# Reshaping an antibody against a phage pyrophosphatase

The target, a pyrophosphatase from Fionnbharthvirus or possibly one domain of it: MTEETTYRAARLDAETIDDLAALPSSSIAYDDPQADNNTRAAFAAEALVAYVRRVGDPGELETAVTDLLGDLRHLCDALGLDFEDAAEMSFCHYDAEIRGEL

The starting antibody Fv: VH: EVQLVESGGGLVQPGGSLRLSCAASGFIFRPYTMNWVRQAPGKGLEWVGEIKRKRKGGTTHYAESVKGRFTISRDDSKNSLYLQMNSLKTEDTAVYYCARLKPARKGARGEVYYLHPWGQGTTVTVSS VL: DIVMTQTPLSLSVTPGQPASISCKSSQSLVDSDGNTPLNWVLQKPGQSPQRLIYEVSNRFSGVPDRFSGSGSGTDFTLKISRVEAEDVGVYYCMQGLDLITFGQGTKLEIK

Folding the sequences together gives this model.
Amino acid sequence: MTEETTYRAARLDAETIDDLAALPSSSIAYDDPQADNNTRAAFAAEALVAYVRRVGDPGELETAVTDLLGDLRHLCDALGLDFEDAAEMSFCHYDAEIRGEL
Amino acid sequence: EVQLVESGGGLVQPGGSLRLSCAASGFIFRPYTMNWVRQAPGKGLEWVGEIKRKRKGGTTHYAESVKGRFTISRDDSKNSLYLQMNSLKTEDTAVYYCARLKPARKGARGEVYYLHPWGQGTTVTVSS
Amino acid sequence: DIVMTQTPLSLSVTPGQPASISCKSSQSLVDSDGNTPLNWVLQKPGQSPQRLIYEVSNRFSGVPDRFSGSGSGTDFTLKISRVEAEDVGVYYCMQGLDLITFGQGTKLEIK
């Protein structure tokens, strides 16, 4: 069996929203899948920080992620978008990206 | 590894019918638009048609040269794409490829689209 | 239907020399988001087509940097700065703006 390489984002030693807010800034270069996926995670961290600072910090990063996902369902309703369709395609992008594919 | 494998090609007489299959592996099949592309002997690539994901109604579109004679379908539970070819003509003789339309996130301008993977092709010969 | 016209249809090149392939569309390929879904595809002898260039000018991973794409609107070009033996095959431009259509193909041979 051929070993399949994946480029999952590096584990962050982060416990708080302030820890996420301190992550360094970077850009997608398309020549290093590992670095690009780290950068993609940092993009999401920026969004989570902005959200939590608007609505209140629940004290746990997992809860903050869950709350943002819940509000995205409401936003999709308001925009006439199908959240489940978006979530399915988001997984397809993620799956390709962790394999180092475009 | 992402892979598509076509099957079902063969020799058939004009006016006959044939059903092609395309088996997908190595990726989640359900969310992708799938395509058939053909290549007549010594000729270039010709797009045949597409089928969108079921959550978008499973809408199909066809090249004018095959409209009304060919039907594309999919079975997401079997990770499979199909091409039903009816009323075949000699000009339908070709190698038939399936190909996935892959969206990718490209920075500031949203999604871009390309065909990958392509299958190895299956040969259809329509001859008396 | 958007018509894609390639020139030349056949090209014979001495190894190490450059090659240039033109692709013209019957209408602008710029979409409402400002993207230009113009791809280049290579079919090597006896093989299935394979991806080469997306969005006019961007190489896929594993494509040598001697390949470059350029152009805008309706006029596009694929260039190979120094042709090698492994570059033989048929090159197609492909539009993805309204369904999919291919150019006629350009056969590249080594002289």
């Amino acid at each position: 069996m051929t070993e399949e390489t994946t480029y999952r984002a590096a584990r962050l030693d982060a416990e708080t929203i302030d820890d996420l807010a301190a992550l360094p800034s970077s850009s997608i270069a398309y020549d290093d899948p590992q670095a690009d996926n780290n950068t993609r995670a940092a993009f999401a961290a920026e969004a989570l920080v902005a959200y939590v600072r608007r609505v209140g910090d629940p004290g746990e990063l997992e809860t903050a992620v869950t709350d943002l996902l819940g509000d995205l369902r409401h936003l999709c309703d308001a925009l006439g978008l199908d959240f489940e369709d978006a979530a399915e395609m988001s997984f397809c992008h993620y799956d390709a990206e962790i394999r180092g594919e475009l | 590894e992402v892979q598509l494998v076509e099957s079902g090609g063969g020799l058939v007489q004009p006016g006959g019918s044939l059903r092609l299959s395309c088996a997908a592996s190595g990726f989640i099949f359900r969310p992708y638009t799938m395509n058939w592309v053909r290549q007549a002997p010594g000729k270039g690539l010709e797009w045949v048609g597409e089928i969108k994901r079921k959550r978008k109604g499973g809408t199909t579109h066809y090249a004018e040269s095959v409209k009304g004679r060919f039907t594309i379908s999919r079975d997401d539970s079997k990770n499979s794409l199909y091409l039903q070819m009816n009323s075949l003509k000699t000009e339908d003789t070709a190698v038939y490829y399936c190909a996935r339309l892959k969206p990718a996130r490209k920075g500031a301008r949203g999604e871009v689209y390309y065909l990958h993977p392509w299958g190895q092709g299956t040969t259809v010969t329509v001859s008396s | 239907d958007i018509v894609m016209t390639q020139t030349p249809l056949s090209l014979s090149v001495t190894p190490g020399q450059p090659a240039s392939i033109s692709c013209k569309s019957s209408q602008s390929l710029v979409d409402s988001d400002g993207n230009t879904p113009l791809n280049w595809v290579l079919q090597k002898p006896g093989q299935s087509p394979q991806r080469l260039i997306y969005e006019v000018s961007n190489r896929f991973s594993g494509v040598p940097d001697r390949f470059s794409g350029s152009g805008s609107g309706t006029d596009f070009t694929l260039k190979i700065s120094r042709v090698e033996a492994e570059d033989v095959g048929v090159y197609y431009c492909m539009q993805g703006l309204d369904l999919i259509t291919f150019g006629q193909g350009t056969k590249l041979e080594i002289k």

The site centered on an acidic helical stretch of the target, where E84, D85, E88, D95 and E97 lay among M89, F91, C92, H93 and A96. Beyond it, the target ended in a tail of G100, E101 and L102.

All structures and binding changes here came from computational prediction, and none was measured. Binder residues are marked heavy or light and numbered sequentially along each chain, without an antibody numbering scheme. Each trial modified the template, meaning the best design so far.

## Trial 1: Light 37 and 61

Substituting P to K at light position 37 and S to R at light position 61 brought a predicted gain in complex formation. The starting design had no reliable placement on the target, but now light R61 hydrogen-bonded to target Y7 and the backbone of target G100. Light K37 made no lasting contact. That suggested a role for the arginine, though neither substitution was tested alone. Both entered the template.

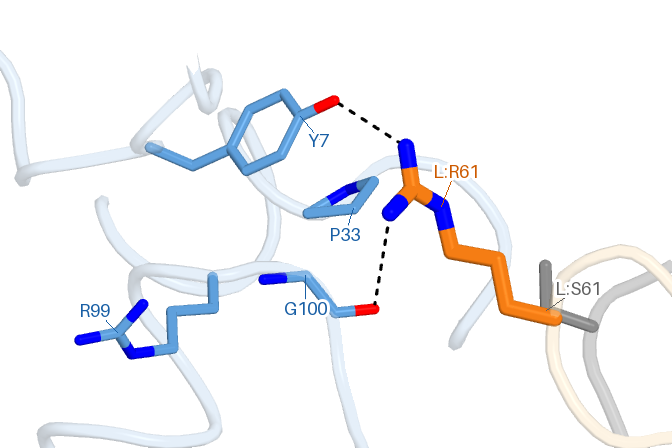
S to R at light position 61 is shown with the old side chain gray, the new one orange, and target Y7, P33, R99 and G100 blue. Only one of the repeated predictions is pictured each time, with dashes for its possible hydrogen bonds; a bond that most other predictions lack is treated as absent in the text.

## Trial 2: Heavy 31 and light 60

Once P to S at heavy position 31 and F to E at light position 60 were made, the modelled interaction was severely undermined. Heavy P31 had rested against target E88, and light F60 against target L102, whereas the variant could not be placed reliably. Losing nonpolar packing or adding a negative charge near an acidic surface could each have contributed. Neither substitution was kept.

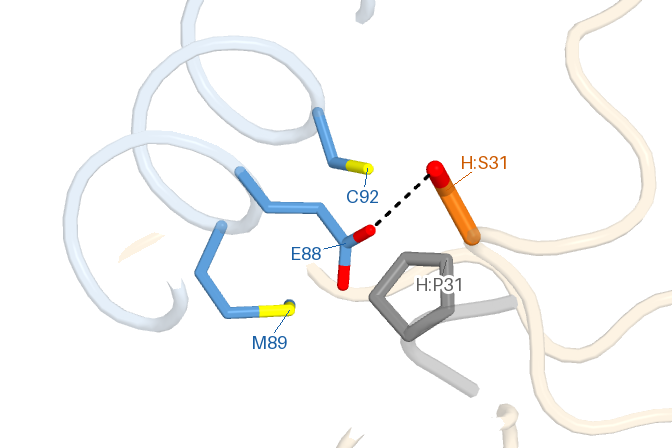
P to S at heavy position 31 appears beside target E88, M89 and C92.

## Trial 3: Heavy 102

Introducing K to R at heavy position 102 left predicted affinity about the same. The lysine had grazed target H93, A96 and L102, while the arginine, equally positive, settled against A96. Elsewhere, heavy R100 gained a salt bridge to target E101, but heavy R53 and light R61 lost some packing. The template was unchanged.

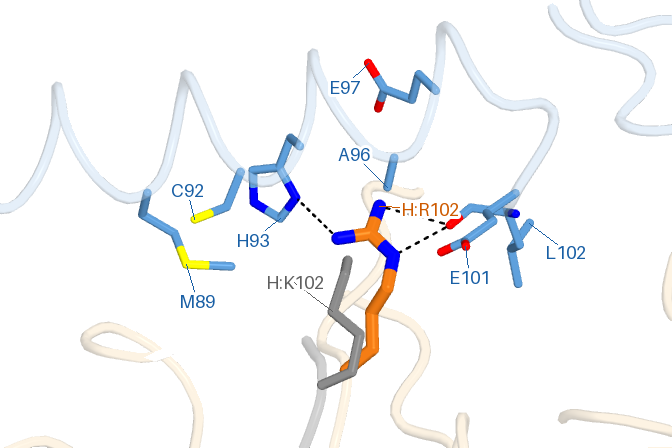
K to R at heavy position 102 is drawn with target H93, A96, E101 and L102.

## Trial 4: Heavy 102 and 114, light 61

Given K to Y at heavy position 102, Y to F at heavy position 114 and R to S at light position 61, computed binding stayed roughly level. The binder shifted, and heavy Y102 hydrogen-bonded to target D95 and the backbone of A96. Heavy F114, lacking a hydroxyl, lost the hydrogen bond to target L102 but still packed there, and light S61 only brushed target G100. New bonds may have offset the lost ones. The template stood.

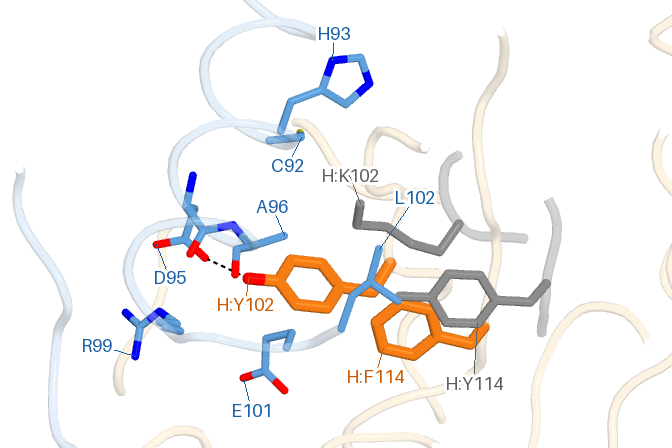
K to Y at heavy position 102 and Y to F at heavy position 114 appear with target D95, A96, E101 and L102.

## Trial 5: Heavy 103

P to V at heavy position 103 was expected to make binding stronger. The proline, in CDR-H3, had touched target M89 and H93, and the branched valine reached C92 as well. Heavy P31, R53 and R55 also found new packing, although some other contacts disappeared, so the benefit may have come from a broader resettling along the helix. Valine was carried forward.

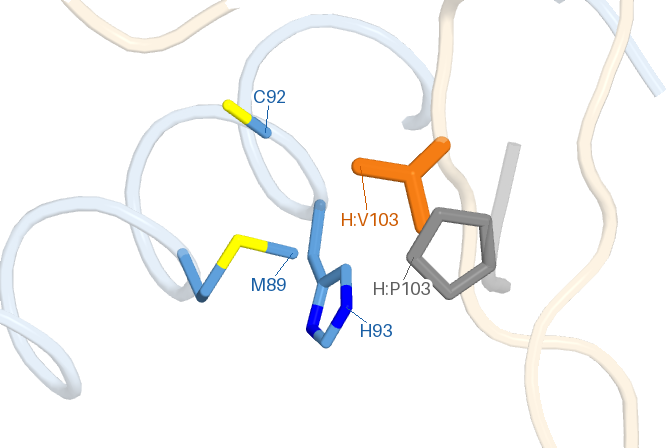
P to V at heavy position 103 is shown against target M89, C92 and H93.

## Trial 6: Heavy 32 and 104

For Y to V at heavy position 32 with A to Y at heavy position 104, the predicted consequence was a large loss in complex formation. Heavy V32 hardly reached target C92, where the tyrosine had packed. Heavy Y104 added contacts with target H93 and E97, but salt bridges from heavy R53 to target E88 and heavy K102 to target D95 broke. The local gains apparently could not cover those losses, and the pair was dropped.

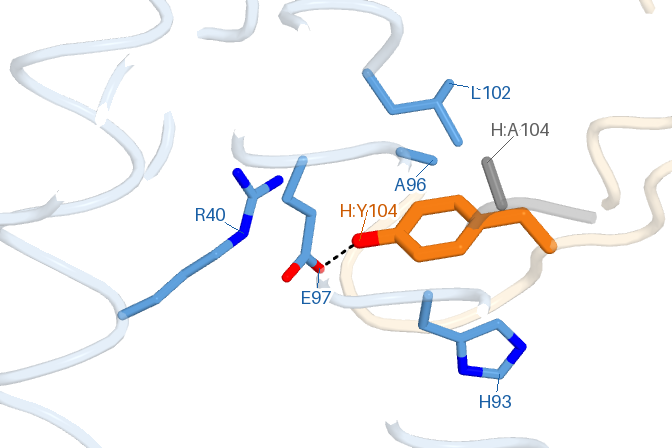
A to Y at heavy position 104 appears among target H93, E97 and L102.

## Trial 7: Heavy 30

With R to Y at heavy position 30 in place, the modelled interaction was strengthened. This CDR-H1 position traded a salt bridge with target E88 for packing against the same residue. A ring can lie along glutamate's nonpolar stem, which perhaps suited this spot better than charge pairing. Tyrosine joined the template.

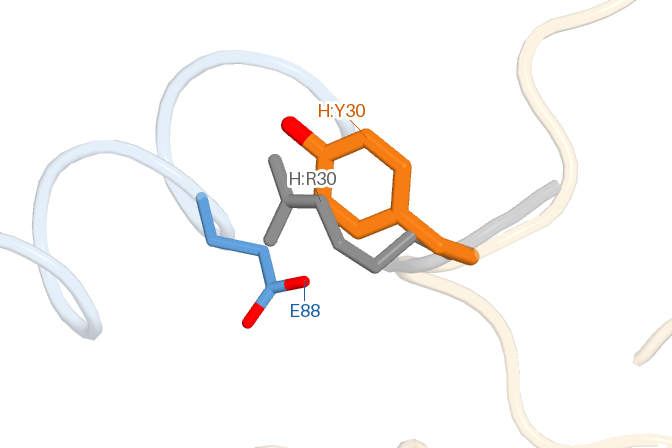
R to Y at heavy position 30 is drawn beside target E88.

## Trial 8: Heavy 55 and 114, light 60

Introducing R to G at heavy position 55, Y to P at heavy position 114 and F to Y at light position 60 sharply lowered predicted affinity, leaving no dependable binding geometry. Heavy R55 had formed a salt bridge with target D82 and leaned on E84 and D85, while heavy Y114 and light F60 had held the target's tail. Disturbing both ends of the site was probably too much, and all three were discarded.

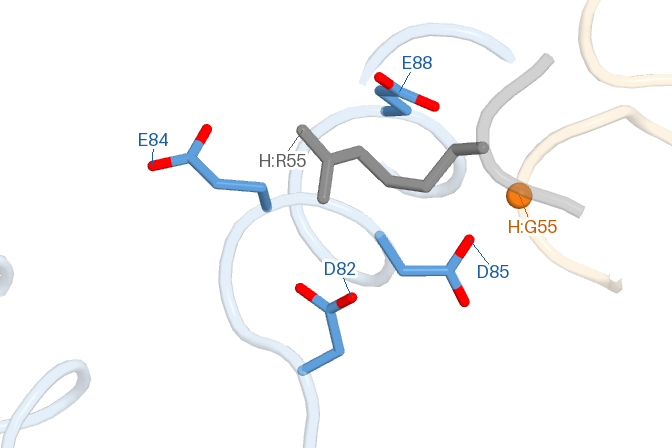
R to G at heavy position 55 is shown with target D82, E84, D85 and E88.

## Trial 9: Heavy 33 and 116, light 61

Given T to D at heavy position 33, H to N at heavy position 116 and R to S at light position 61, computed binding dropped. The two heavy positions had little or no target contact before or after. Light S61 engaged target G100 and E101 but lost the arginine's reach to P33 and L102. That loss, or a more negative binder facing an acidic target, may explain the result. The template was retained.

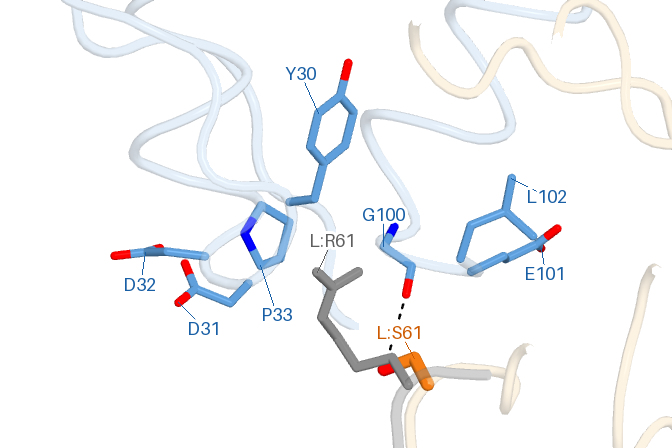
R to S at light position 61 appears with target P33, G100, E101 and L102.

## Trial 10: Heavy 28 and 102, light 96

Together, I to E at heavy position 28, K to R at heavy position 102 and G to L at light position 96 were expected to make binding stronger. Heavy E28 lay against target F91, as the isoleucine had. Heavy R102 kept the salt bridges that lysine by then made with target D95 and E101, and added packing on D95. Light L96 had no consistent target contact. These small differences did not clearly explain the gain, and arginine alone had been neutral in trial 3. All three entered the template.

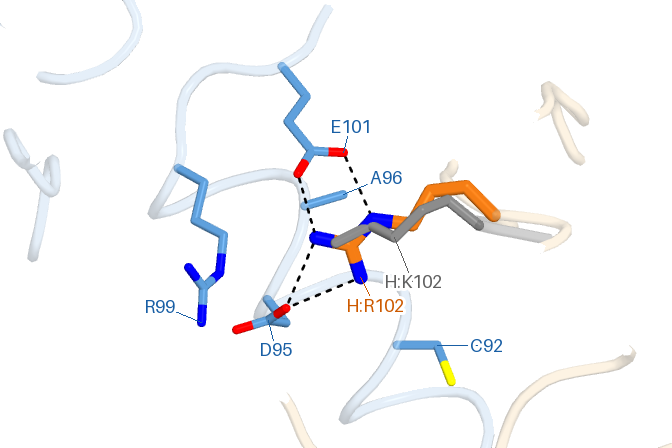
K to R at heavy position 102 is drawn with target D95, A96, R99 and E101.

## Trial 11: Heavy 31

P to L at heavy position 31 made little difference to predicted complex formation. Leucine kept the proline's contacts with target E88 and C92 and extended to F91. However, heavy Y30 and V103 lost packing on that helix, possibly cancelling the benefit. Proline stayed.

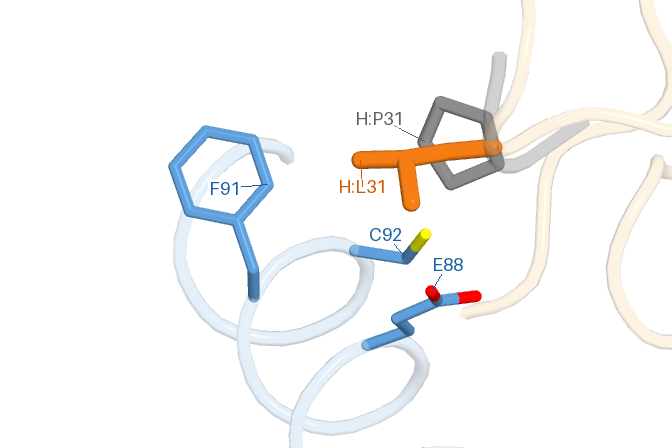
P to L at heavy position 31 is shown beside target E88, F91 and C92.

## Trial 12: Heavy 103

Once V to P at heavy position 103 was made, the modelled interaction was essentially preserved. This reversed trial 5, yet proline now packed against target M89 and C92 just as valine did. Valine's earlier advantage apparently depended on its surroundings, though it remained in the template.

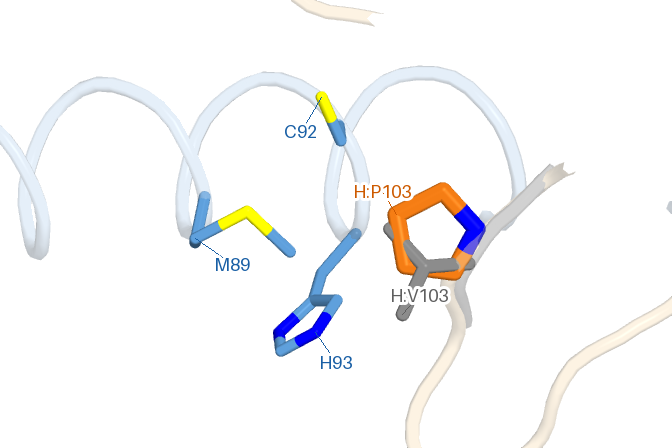
V to P at heavy position 103 appears with target M89, C92 and H93.

## Trial 13: Heavy 103

Introducing V to S at heavy position 103 kept predicted affinity near the template's. The small, polar serine only skimmed target M89, C92 and H93, while heavy E111 gained packing on H93. Close nonpolar contact here seemed dispensable in this background. Serine was not adopted.

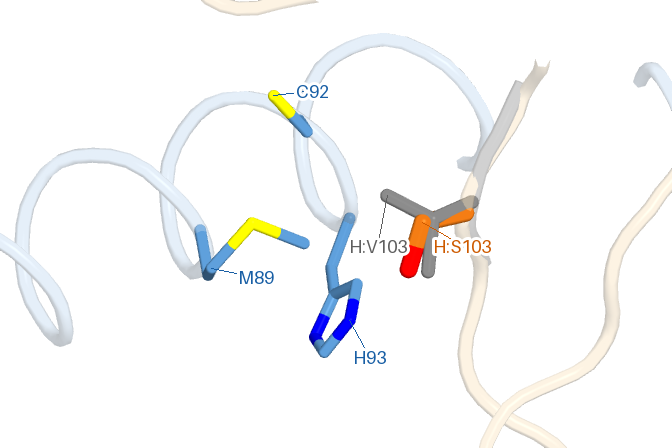
V to S at heavy position 103 is drawn against target M89, C92 and H93.

## Trial 14: Heavy 105

With R to F at heavy position 105, computed binding fell. The arginine had packed against target H93 and formed a salt bridge with E97, despite lying near the target's positive R40. Phenylalanine kept only the H93 contact, suggesting that the hold on E97 outweighed any repulsion. Arginine was retained.

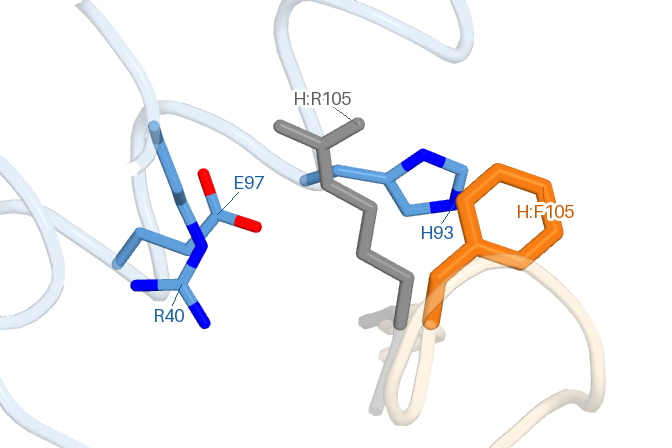
R to F at heavy position 105 is shown with target R40, H93 and E97.

## Trial 15: Heavy 103 and 114

V to I at heavy position 103 plus Y to D at heavy position 114 was expected to make binding weaker. Isoleucine still touched target M89 but lost C92. Aspartate gave up the tyrosine's hydrogen bond to target E101 and its packing on L102, and heavy R102 lost its salt bridge to target D95. Since heavy position 103 had tolerated other residues, the aspartate was the likelier cause. Neither was kept.

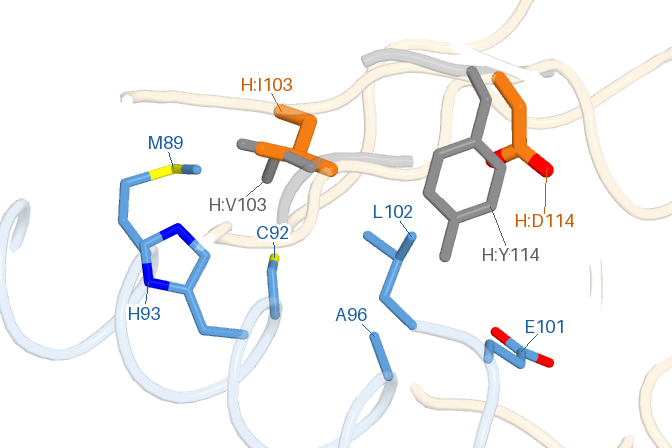
V to I at heavy position 103 and Y to D at heavy position 114 appear with target M89, C92, E101 and L102.

## Trial 16: Heavy 105

R to Q at heavy position 105 brought a predicted loss in complex formation. Glutamine, like phenylalanine, kept contact with target H93 but not E97. Two very different neutral residues faring alike pointed to the salt bridge as the useful feature. The template was unchanged.

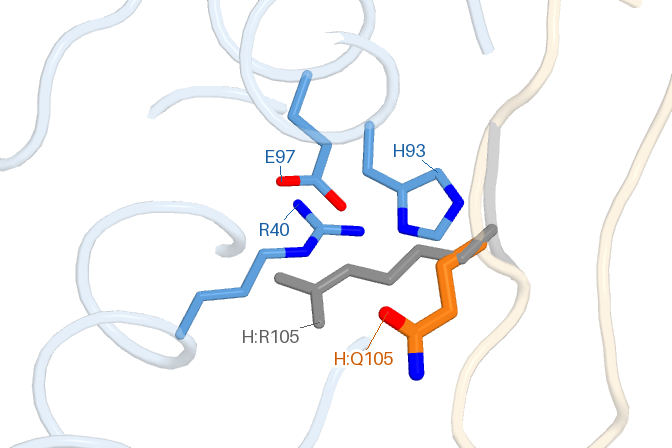
R to Q at heavy position 105 is drawn beside target R40, H93 and E97.

## Trial 17: Heavy 106

After K to V at heavy position 106, the modelled interaction remained much as before. Lysine had rested on target Y30, whereas valine just grazed target L102. Neither that packing nor the charge appeared essential, and the template kept its lysine.

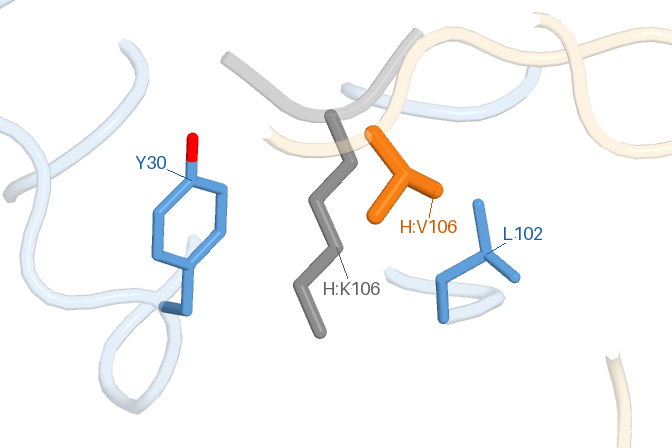
K to V at heavy position 106 is shown with target Y30 and L102.

## The resulting design

The best design came from trial 10. It carried heavy E28, Y30, R102 and V103 with light K37, R61 and L96. Its predicted binding was far better than the start's, though confidence in the modelled interface was moderate.

Its sequence: VH: EVQLVESGGGLVQPGGSLRLSCAASGFEFYPYTMNWVRQAPGKGLEWVGEIKRKRKGGTTHYAESVKGRFTISRDDSKNSLYLQMNSLKTEDTAVYYCARLRVARKGARGEVYYLHPWGQGTTVTVSS VL: DIVMTQTPLSLSVTPGQPASISCKSSQSLVDSDGNTKLNWVLQKPGQSPQRLIYEVSNRFRGVPDRFSGSGSGTDFTLKISRVEAEDVGVYYCMQLLDLITFGQGTKLEIK

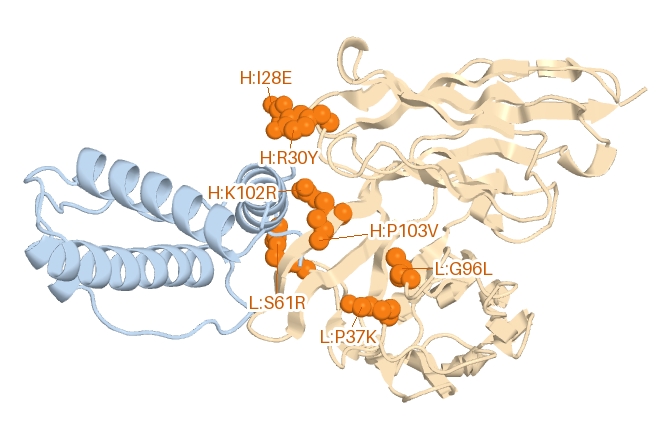
The whole final complex is shown with the target pale blue, the binder pale orange, and side chains that differ from the start as orange spheres.

## What this target wants

The predictions favored positive side chains placed to meet the target's acids. Heavy R53, R55 and K56 covered target D82, D85 and E88, and heavy R102 bridged target D95 and E101. Heavy R105, paired with target E97, had the clearest support from single substitutions. Charge was not needed everywhere: tyrosine outperformed arginine at heavy position 30, and heavy position 106 accepted valine.

At the target's tail, the favored arrangement put aromatic heavy Y114 and light Y54 and F60 against L102, with light R61 supplying hydrogen bonds to the backbone, though none was tested alone. Along the helix, heavy position 31 accepted proline or leucine, and heavy position 103 eventually accepted valine, proline or serine.

The predictions argued against neutral replacements for heavy R105. More tentatively, because the substitutions came in groups, they disfavored replacing the tail-facing aromatics with acids or proline, stripping away heavy R55, and shrinking heavy Y32 while enlarging heavy A104.